Client: The target is an aminotransferase class I/classII domain-containing protein from Chromobacteriaceae: MHHAQENETTPLFARTAERLTKEFLCGLSALQRMKSEIDRCERIASDIASHGLNVTPLYSSQTGLEIYVRDADDEQAHRAIVQAAQSAELSVLPQPGSASYLLLPSLATPGNPRAITVWRA

The starting antibody Fv, numbered sequentially along each chain, is: VH: QVQLQQPGAELVKPGASVKLSCKASGYTSKHYDMHWVKQRPGRGLEWIGRIFPLLGFIKYNEKFKSKATLTVDKPSSTAYMQLSSLTSEDSAVYYCARASLASHNALEYWGQGTTLTVSS VL: QAVVTQESALTTSPGETVTLTCRSSTGIVGSDNHINWVQEKPDHLFTGLIGGTSYRVPGVPARFSGSLIGDKAALTITGAQTEDEAIYFCALYRGSRFVFGGGTKLTVL

Co-folded model of the target and the binder:
């Protein structure tokens, strides 16, 4: 009790260091909670890449799970994405008005934070 | 609104190199390509190449592969195209144009162009 | 290597529907490539209209539409207006590369 409430005079350096440490630990915990979904995203990206495509998976807390399929024609990319999603037991949802796909667990909605956005272009 | 700012003109001597800039301002997303396009008077448009700044992927028109070098500086939101070994054939207006991945690679926004004159 | 061909010029009147076409020398437009449409107005003012053959860029007037007609891509202006007088380029997008057509000068009288 006394440390948290009575230390408003804690030196600025120490308060800043404590804040940064808490932010780092919170970020690491959030990353670890996503580990299985990040690993799945990486496996899907590897499966797509096995078709000879240029594929890069990404994750950030701001944009979520993403896969970039670059420099492939549309049919080749589409076929590879659908096959990889089927192998991972994910639904493929083309996004209207966008050159992207959404990969979802079968009962999830488009807003699910575990969805994977696949950009093909 | 996204705006692409290019210098209006550049005057250079044959054999030199020049580095043309394209600074993006306004709200931008990371899901875009930056393209470079050449226009000579009375002629159509020639695509030079594209850079994907997020991942650093570059594609060149084979015609320009030994002429142009595309780079970006992410902190300043500025794309660059360096043209080397300049000749009179390089005199043209050069545009940067931004294509959105979300818009099926539509070339939505264009700079006003830089007029490059290669003269002795 | 592809050559993209457009009409050199077309004339229309305010309120009329006009269609510009775009053909590729290396294959049928549509199945494995996309067409962009770009408008050039005086003083080198370029604006993107259409991407992905038929996707209208946000903010572009609804009178502009992109489509396929046979083996050609088409830009249709339904109810042309005087401010639509411009040069219109189509660009073939394939494998992250563009090839531009020669442009169509549209005159609105």
């Amino acid at each position: 009790m006394h440390h948290a409430q009575e230390n408003e005079t804690t030196p600025l350096f120490a308060r800043t260091a404590e804040r940064l440490t808490k932010e780092f630990l919170c970020g690491l915990s959030a990353l670890q909670r996503m580990k299985s979904e990040i690993d799945r995203c990486e496996r899907i990206a590897s499966d797509i890449a096995s078709h000879g495509l240029n594929v890069t998976p990404l994750y950030s807390s701001q944009t979520g799970l993403e896969i970039y399929v670059r420099d492939a024609d549309d049919e080749q990319a589409h076929r590879a994405i659908v096959q990889a999603a089927q192998s991972a037991e994910l639904s493929v949802l083309p996004q209207p008005g966008s050159a992207s796909y959404l990969l979802l667990p079968s009962l999830a909605t488009p807003g699910n934070p575990r969805a994977i956005t696949v950009w093909r272009a | 609104q996204v705006q692409l700012q290019q210098p209006g003109a550049e005057l250079v001597k044959p054999g030199a190199s020049v580095k043309l800039s394209c600074k993006a301002s306004g709200y931008t997303s990371k899901h875009y390509d930056m393209h470079w396009v050449k226009q000579r008077p009375g002629r159509g448009l020639e695509w030079i190449g594209r850079i994907f700044p997020l991942l650093g992927f570059i594609k060149y028109n084979e015609k320009f592969k030994s002429k142009a070098t595309l780079t970006v500086d992410k902190p300043s939101s500025t794309a660059y195209m360096q043209l080397s070994s300049l000749t009179s054939e390089d005199s043209a207006v050069y545009y940067c144009a931004r294509a959105s991945l979300a818009s099926h690679n539509a070339l939505e926004y264009w700079g006003q162009g830089t007029t490059l004159t290669v003269s002795s | 290597q592809a050559v993209v061909t457009q009409e050199s010029a077309l004339t229309t009147s305010p309120g009329e529907t006009v269609t510009l076409t775009c053909r590729s020398s290396t294959g049928i437009v549509g199945s494995d490539n996309h067409i962009n449409w770009v408008q050039e107005k005086p003083d080198h003012l370029f604006t993107g209209l259409i991407g992905g053959t038929s996707y209208r860029v946000p903010g572009v007037p609804a009178r502009f539409s992109g489509s396929l007609i046979g083996d050609k891509a088409a830009l249709t202006i339904t109810g042309a207006q005087t401010e639509d007088e411009a040069i219109y380029f189509c660009a073939l997008y394939r494998g992250s590369r563009f090839v531009f057509g020669g442009g169509t000068k549209l005159t609105v009288l």

Where do they meet?

Consultant: Mainly on the target's strands carrying Thr56, Leu58, Glu66, Tyr68, Arg70 and Trp119, and on its loops around Asp71 and Ser98. Every structure and outcome here comes from prediction, and no binding has been measured.

Client: What does the first candidate, heavy-chain His31Ile, do?

Consultant: It is predicted to be severely damaging. In CDR-H1, the histidine hydrogen-bonds to target Glu66 and Tyr68 and lies against Tyr68 and Trp119. With isoleucine, no reliable pose emerges, probably because its side chain can neither form those bonds nor present a flat ring.

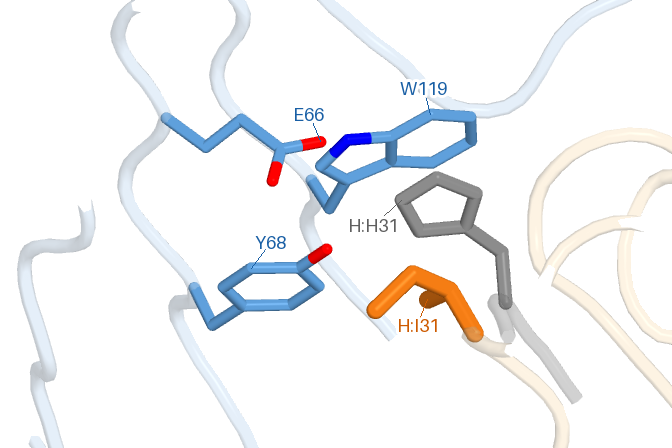
Heavy-chain His31Ile, overlaid on the earlier pose near target Glu66, Tyr68 and Trp119, with the old side chain gray, the new orange and target residues blue. These views use one predicted model apiece and draw its polar contacts as dashes; only those that persist from model to model count as bonds in the text.

Client: And heavy-chain Phe52Leu?

Consultant: Predicted binding is weaker. This CDR-H2 phenylalanine rests on target Tyr68 and Arg70, while the leucine candidate has no dependable placement. Leucine remains hydrophobic, so the missing aromatic face may be what matters.

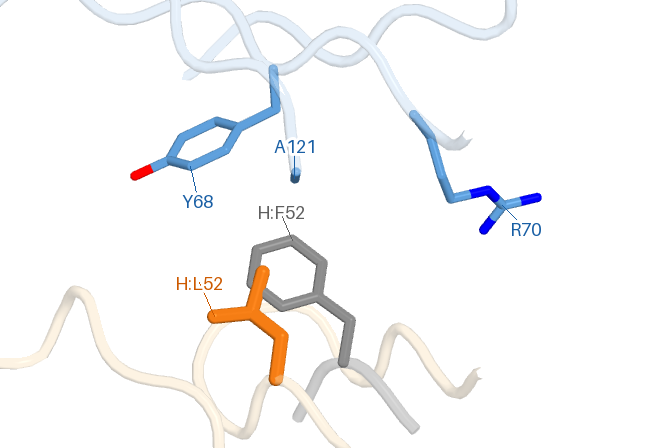
Heavy-chain Phe52Leu with target Tyr68, Arg70 and Ala121.

Client: How about heavy-chain Leu55Arg, in the same loop?

Consultant: It is far inferior by the score. Leucine sits against target Thr56, Leu58 and Tyr68, a largely nonpolar patch. Arginine leaves the docking uncertain, plausibly because that patch offers its charge no partner.

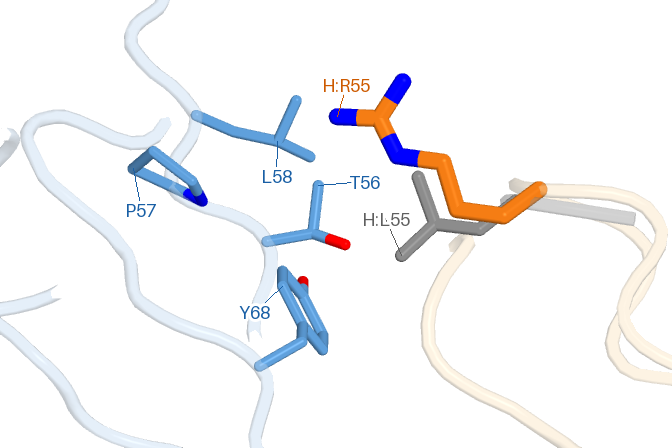
Heavy-chain Leu55Arg, overlaid on the earlier pose near target Thr56, Leu58 and Tyr68.

Client: What happens with heavy-chain Lys30Trp?

Consultant: Predicted binding is much weaker. The CDR-H1 lysine forms a salt bridge with target Glu66 and both touches and hydrogen-bonds to Thr63. Tryptophan yields no trustworthy pose; a bulky neutral ring seems a poor replacement for a flexible positive charge.

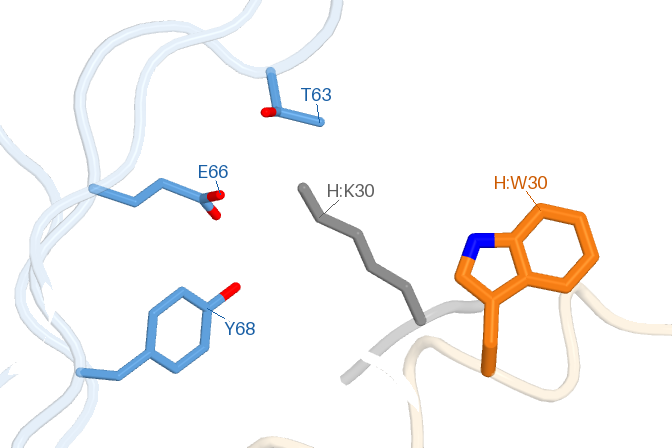
Heavy-chain Lys30Trp, overlaid on the earlier pose near target Thr63, Glu66 and Tyr68.

Client: What about light-chain His34Asp?

Consultant: That is predicted to be highly damaging. The CDR-L1 histidine only grazes target Asp74, yet with aspartate the complex cannot be placed with confidence. Repulsion between neighbouring acids is a plausible cause.

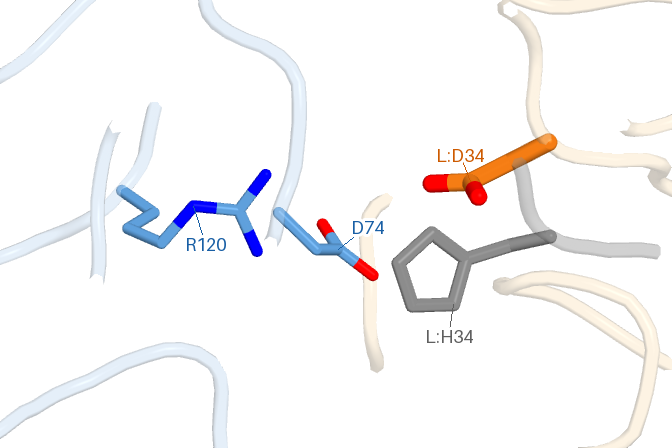
Light-chain His34Asp with target Asp74 and Arg120.

Client: How does heavy-chain Phe52Tyr fare?

Consultant: By the score it is greatly inferior. Phenylalanine's packing against target Tyr68 and Arg70 gives way to an uncertain pose. Tyrosine keeps the ring, so aromaticity alone is insufficient; its hydroxyl may lack room or a partner.

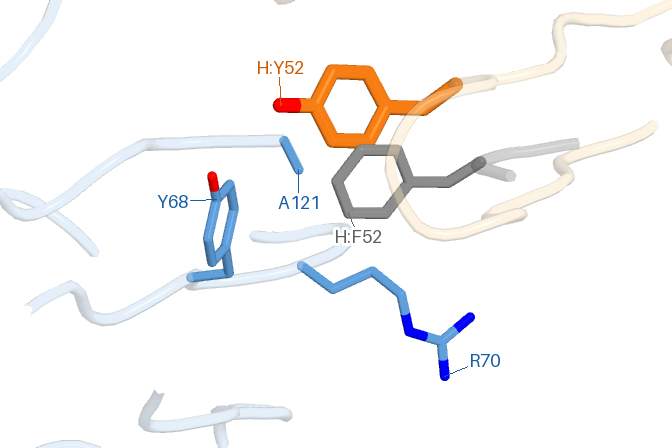
Heavy-chain Phe52Tyr with target Tyr68, Arg70 and Ala121.

Client: And light-chain Tyr55Asn?

Consultant: Predicted binding is weaker. The CDR-L2 tyrosine covers target Gly97, and the asparagine candidate has no reliable pose. Glycine leaves its backbone accessible, and a broad ring probably covers it better than a short amide.

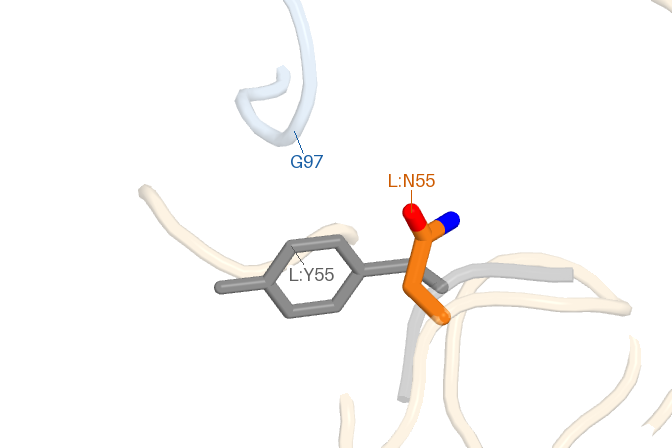
Light-chain Tyr55Asn with target Gly97.

Client: What does heavy-chain Phe52Trp give?

Consultant: It is predicted to be tolerated, ranking about level. Tryptophan keeps the packing on target Tyr68 and Arg70, and light-chain Tyr93 gains a hydrogen bond to the target's Ala121 backbone. However, heavy-chain Leu55, Phe57 and Lys59 lose their respective contacts with target Tyr68, Arg70 and Asp71. These changes may cancel, and the starting sequence remains the working design.

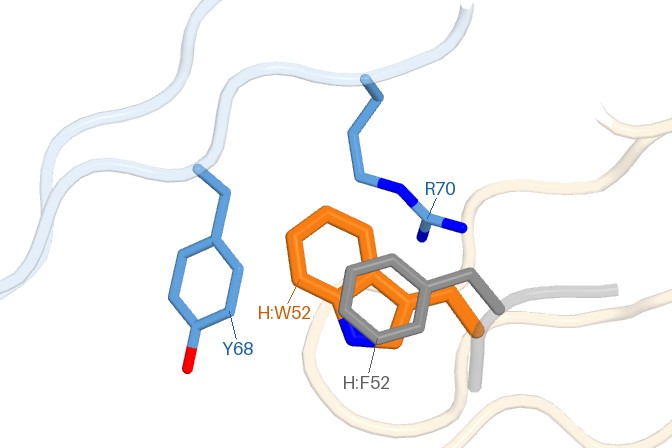
Heavy-chain Phe52Trp with target Tyr68 and Arg70.

Client: What about light-chain Gly95Ile?

Consultant: Predicted binding is stronger. In CDR-L3, glycine hardly reaches target Asp71, whereas isoleucine lies against Asp71, Ala72 and Asp73. Light-chain Ser31 also gains a hydrogen bond to target Glu75. The branched side chain appears to fill vacant space along this acidic loop, and this candidate becomes the working design.

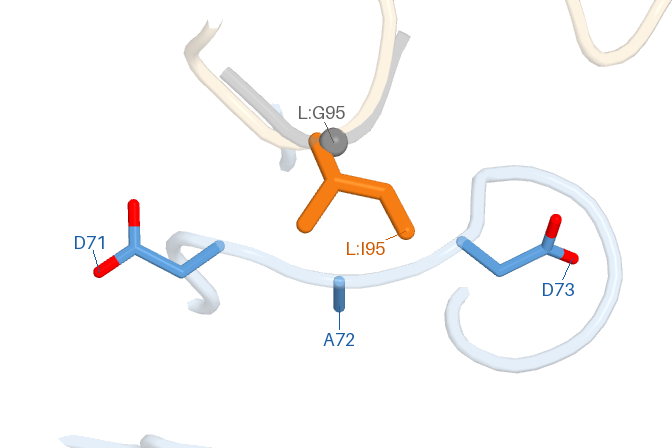
Light-chain Gly95Ile with target Asp71, Ala72 and Asp73.

Client: And heavy-chain His31Lys together with heavy-chain Leu54Ile?

Consultant: The pair is inferior by the score, so neither is kept. Lys31 still packs against target Tyr68 and Trp119, but trades histidine's hydrogen bonds to those residues and Glu66 for a salt bridge with Glu66. Heavy-chain Lys30 loses its own bridge and its hold on target Thr63, suggesting the lysines compete. Ile54 only brushes target Leu58 and Tyr68, where leucine sits snugly, and light-chain Asp32 nears the like-charged target Asp74. Either substitution could be responsible.

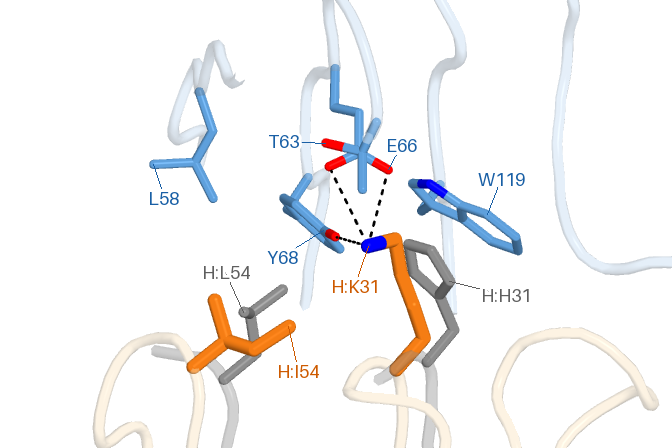
Heavy-chain His31Lys and Leu54Ile with target Leu58, Thr63, Glu66, Tyr68 and Trp119.

Client: What does heavy-chain Phe52Leu do now that light-chain Ile95 is present?

Consultant: Predicted binding is far weaker than the working design's. Phenylalanine again rests on target Tyr68 and Arg70, and leucine again gives no credible pose. The added light-chain packing apparently cannot make up for the ring.

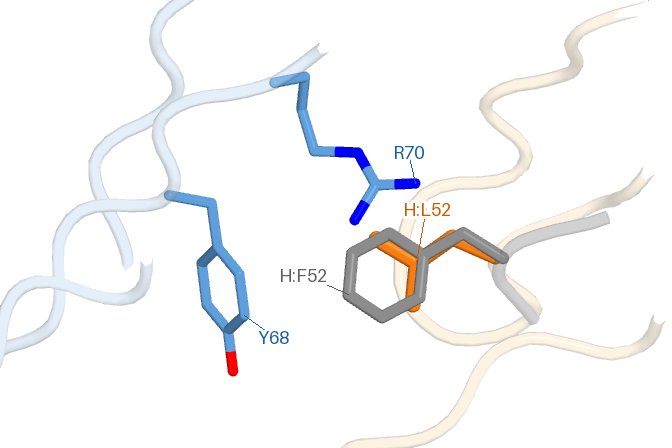
Heavy-chain Phe52Leu with target Tyr68 and Arg70.

Client: How about heavy-chain His104Asn with heavy-chain Asn105Phe?

Consultant: Together they are predicted to be advantageous, and both enter the working design. In CDR-H3, His104 lies against target Ser98 and Ala99; Asn104 keeps Ser98 and forms a backbone-to-backbone hydrogen bond with Gly97. Asn105 just skims target Ala121, while Phe105 packs on Ala99 and Ala121. A closer loop fit may outweigh heavy-chain Leu55 slipping off target Leu58 and light-chain Asp32 approaching target Asp74. Neither substitution can be credited separately.

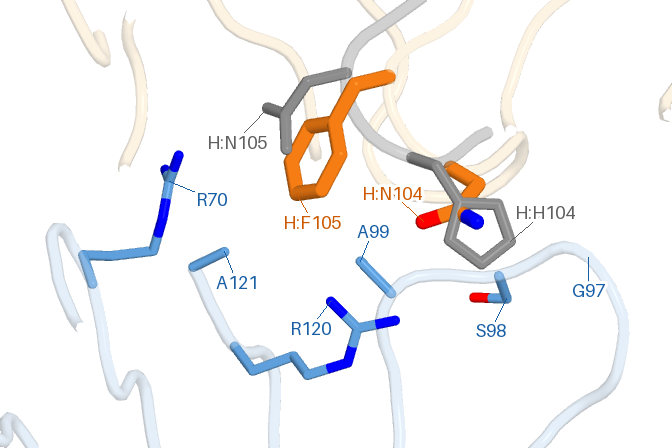
Heavy-chain His104Asn and Asn105Phe with target Gly97, Ser98, Ala99 and Ala121.

Client: What comes of heavy-chain Phe57Trp?

Consultant: It is superior by the score and joins the working design. The CDR-H2 phenylalanine touches target Asn54 and Arg70; tryptophan spreads across Thr56, Tyr68, Val69, Arg70 and Ala121. Target Ala121 also gains packing from heavy-chain Phe52 and Leu101, and its backbone hydrogen-bonds to heavy-chain Arg50. Target Arg70 loses its salt bridge with heavy-chain Asp33 and its contact with heavy-chain Phe52, but escapes the like charge of heavy-chain Arg50. The broader coverage probably drives the gain.

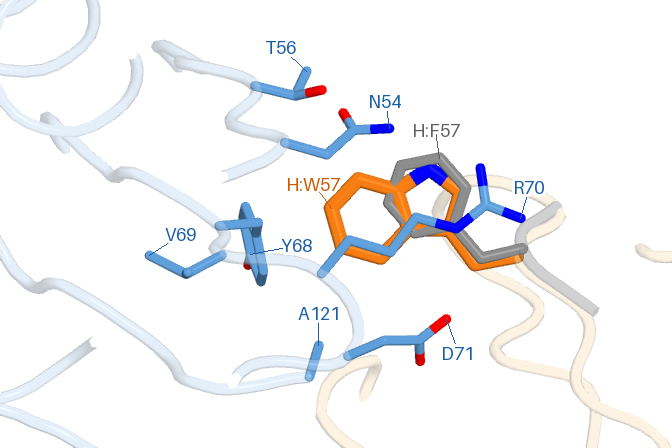
Heavy-chain Phe57Trp with target Thr56, Tyr68, Val69, Arg70 and Ala121.

Client: And heavy-chain Ala102Leu?

Consultant: Predicted binding is weaker, so alanine stays. In CDR-H3 it has only faint contact with target Gly97, Ser98 and Trp119. Leucine does pack against Trp119, but heavy-chain Arg50 loses its hydrogen bond to the target's Ala121 backbone. The extra bulk may shift the surrounding fit.

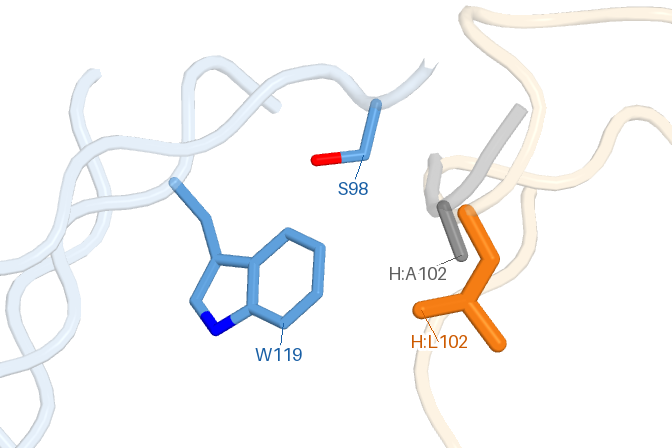
Heavy-chain Ala102Leu with target Ser98 and Trp119.

Client: What about heavy-chain Leu54Gly?

Consultant: The substitution is predicted to be severely damaging. This CDR-H2 leucine nestles against target Leu58 and Tyr68, while glycine makes no consistent contact. Removing the side chain likely uncovers that hydrophobic patch and may loosen the loop.

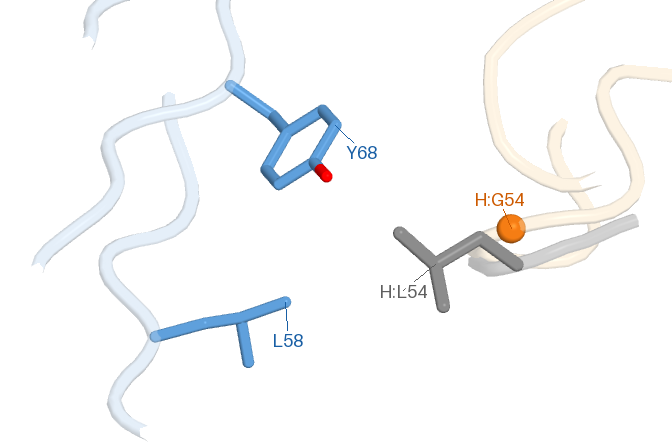
Heavy-chain Leu54Gly with target Leu58 and Tyr68.

Client: Which design is best overall?

Consultant: The one combining light-chain Gly95Ile with heavy-chain Phe57Trp, His104Asn and Asn105Phe. It is far superior to the start by the score, and its interface is predicted with confidence: VH: QVQLQQPGAELVKPGASVKLSCKASGYTSKHYDMHWVKQRPGRGLEWIGRIFPLLGWIKYNEKFKSKATLTVDKPSSTAYMQLSSLTSEDSAVYYCARASLASNFALEYWGQGTTLTVSS VL: QAVVTQESALTTSPGETVTLTCRSSTGIVGSDNHINWVQEKPDHLFTGLIGGTSYRVPGVPARFSGSLIGDKAALTITGAQTEDEAIYFCALYRISRFVFGGGTKLTVL

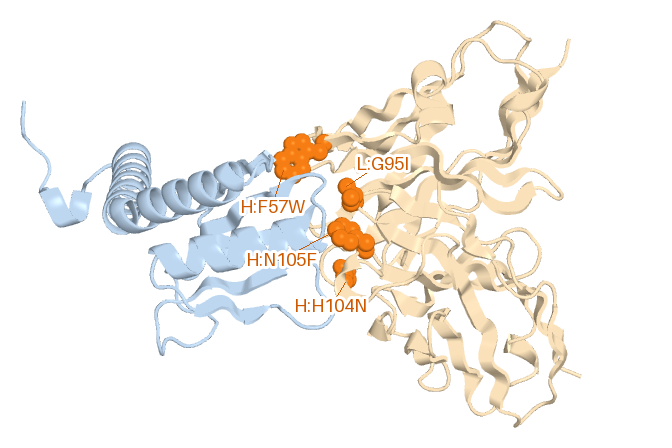
The final complex, with the target pale blue, the binder pale orange and side chains that differ from the start as orange spheres.

Client: So what does this target want from a binder?

Consultant: The predictions favor hydrophobic cover around target Thr56, Leu58 and Tyr68, supplied by heavy-chain Leu54, Leu55, Phe52 and Trp57. Beside it, they favor a positive charge at heavy-chain Lys30 for target Glu66, and a hydrogen-bonding ring at heavy-chain His31 for target Glu66, Tyr68 and Trp119.

The target's Gly97 to Ala99 loop suits heavy-chain Asn104 and Phe105 as a pair, with Ala102 kept small and light-chain Tyr55 retained. Its acidic stretch from Asp71 to Asp74 takes packing from light-chain Ile95, salt bridges from heavy-chain Arg50 and light-chain Arg94, and hydrogen bonds from light-chain His34 and Ser96.

The predictions argue against charging or stripping the hydrophobic patch, placing leucine or tyrosine at heavy-chain position 52, making heavy-chain positions 30 and 31 hydrophobic, or putting an acid at light-chain position 34. Added bulk is favored where it extends the fit, as at heavy-chain position 57, but a new contact alone does not ensure stronger predicted binding.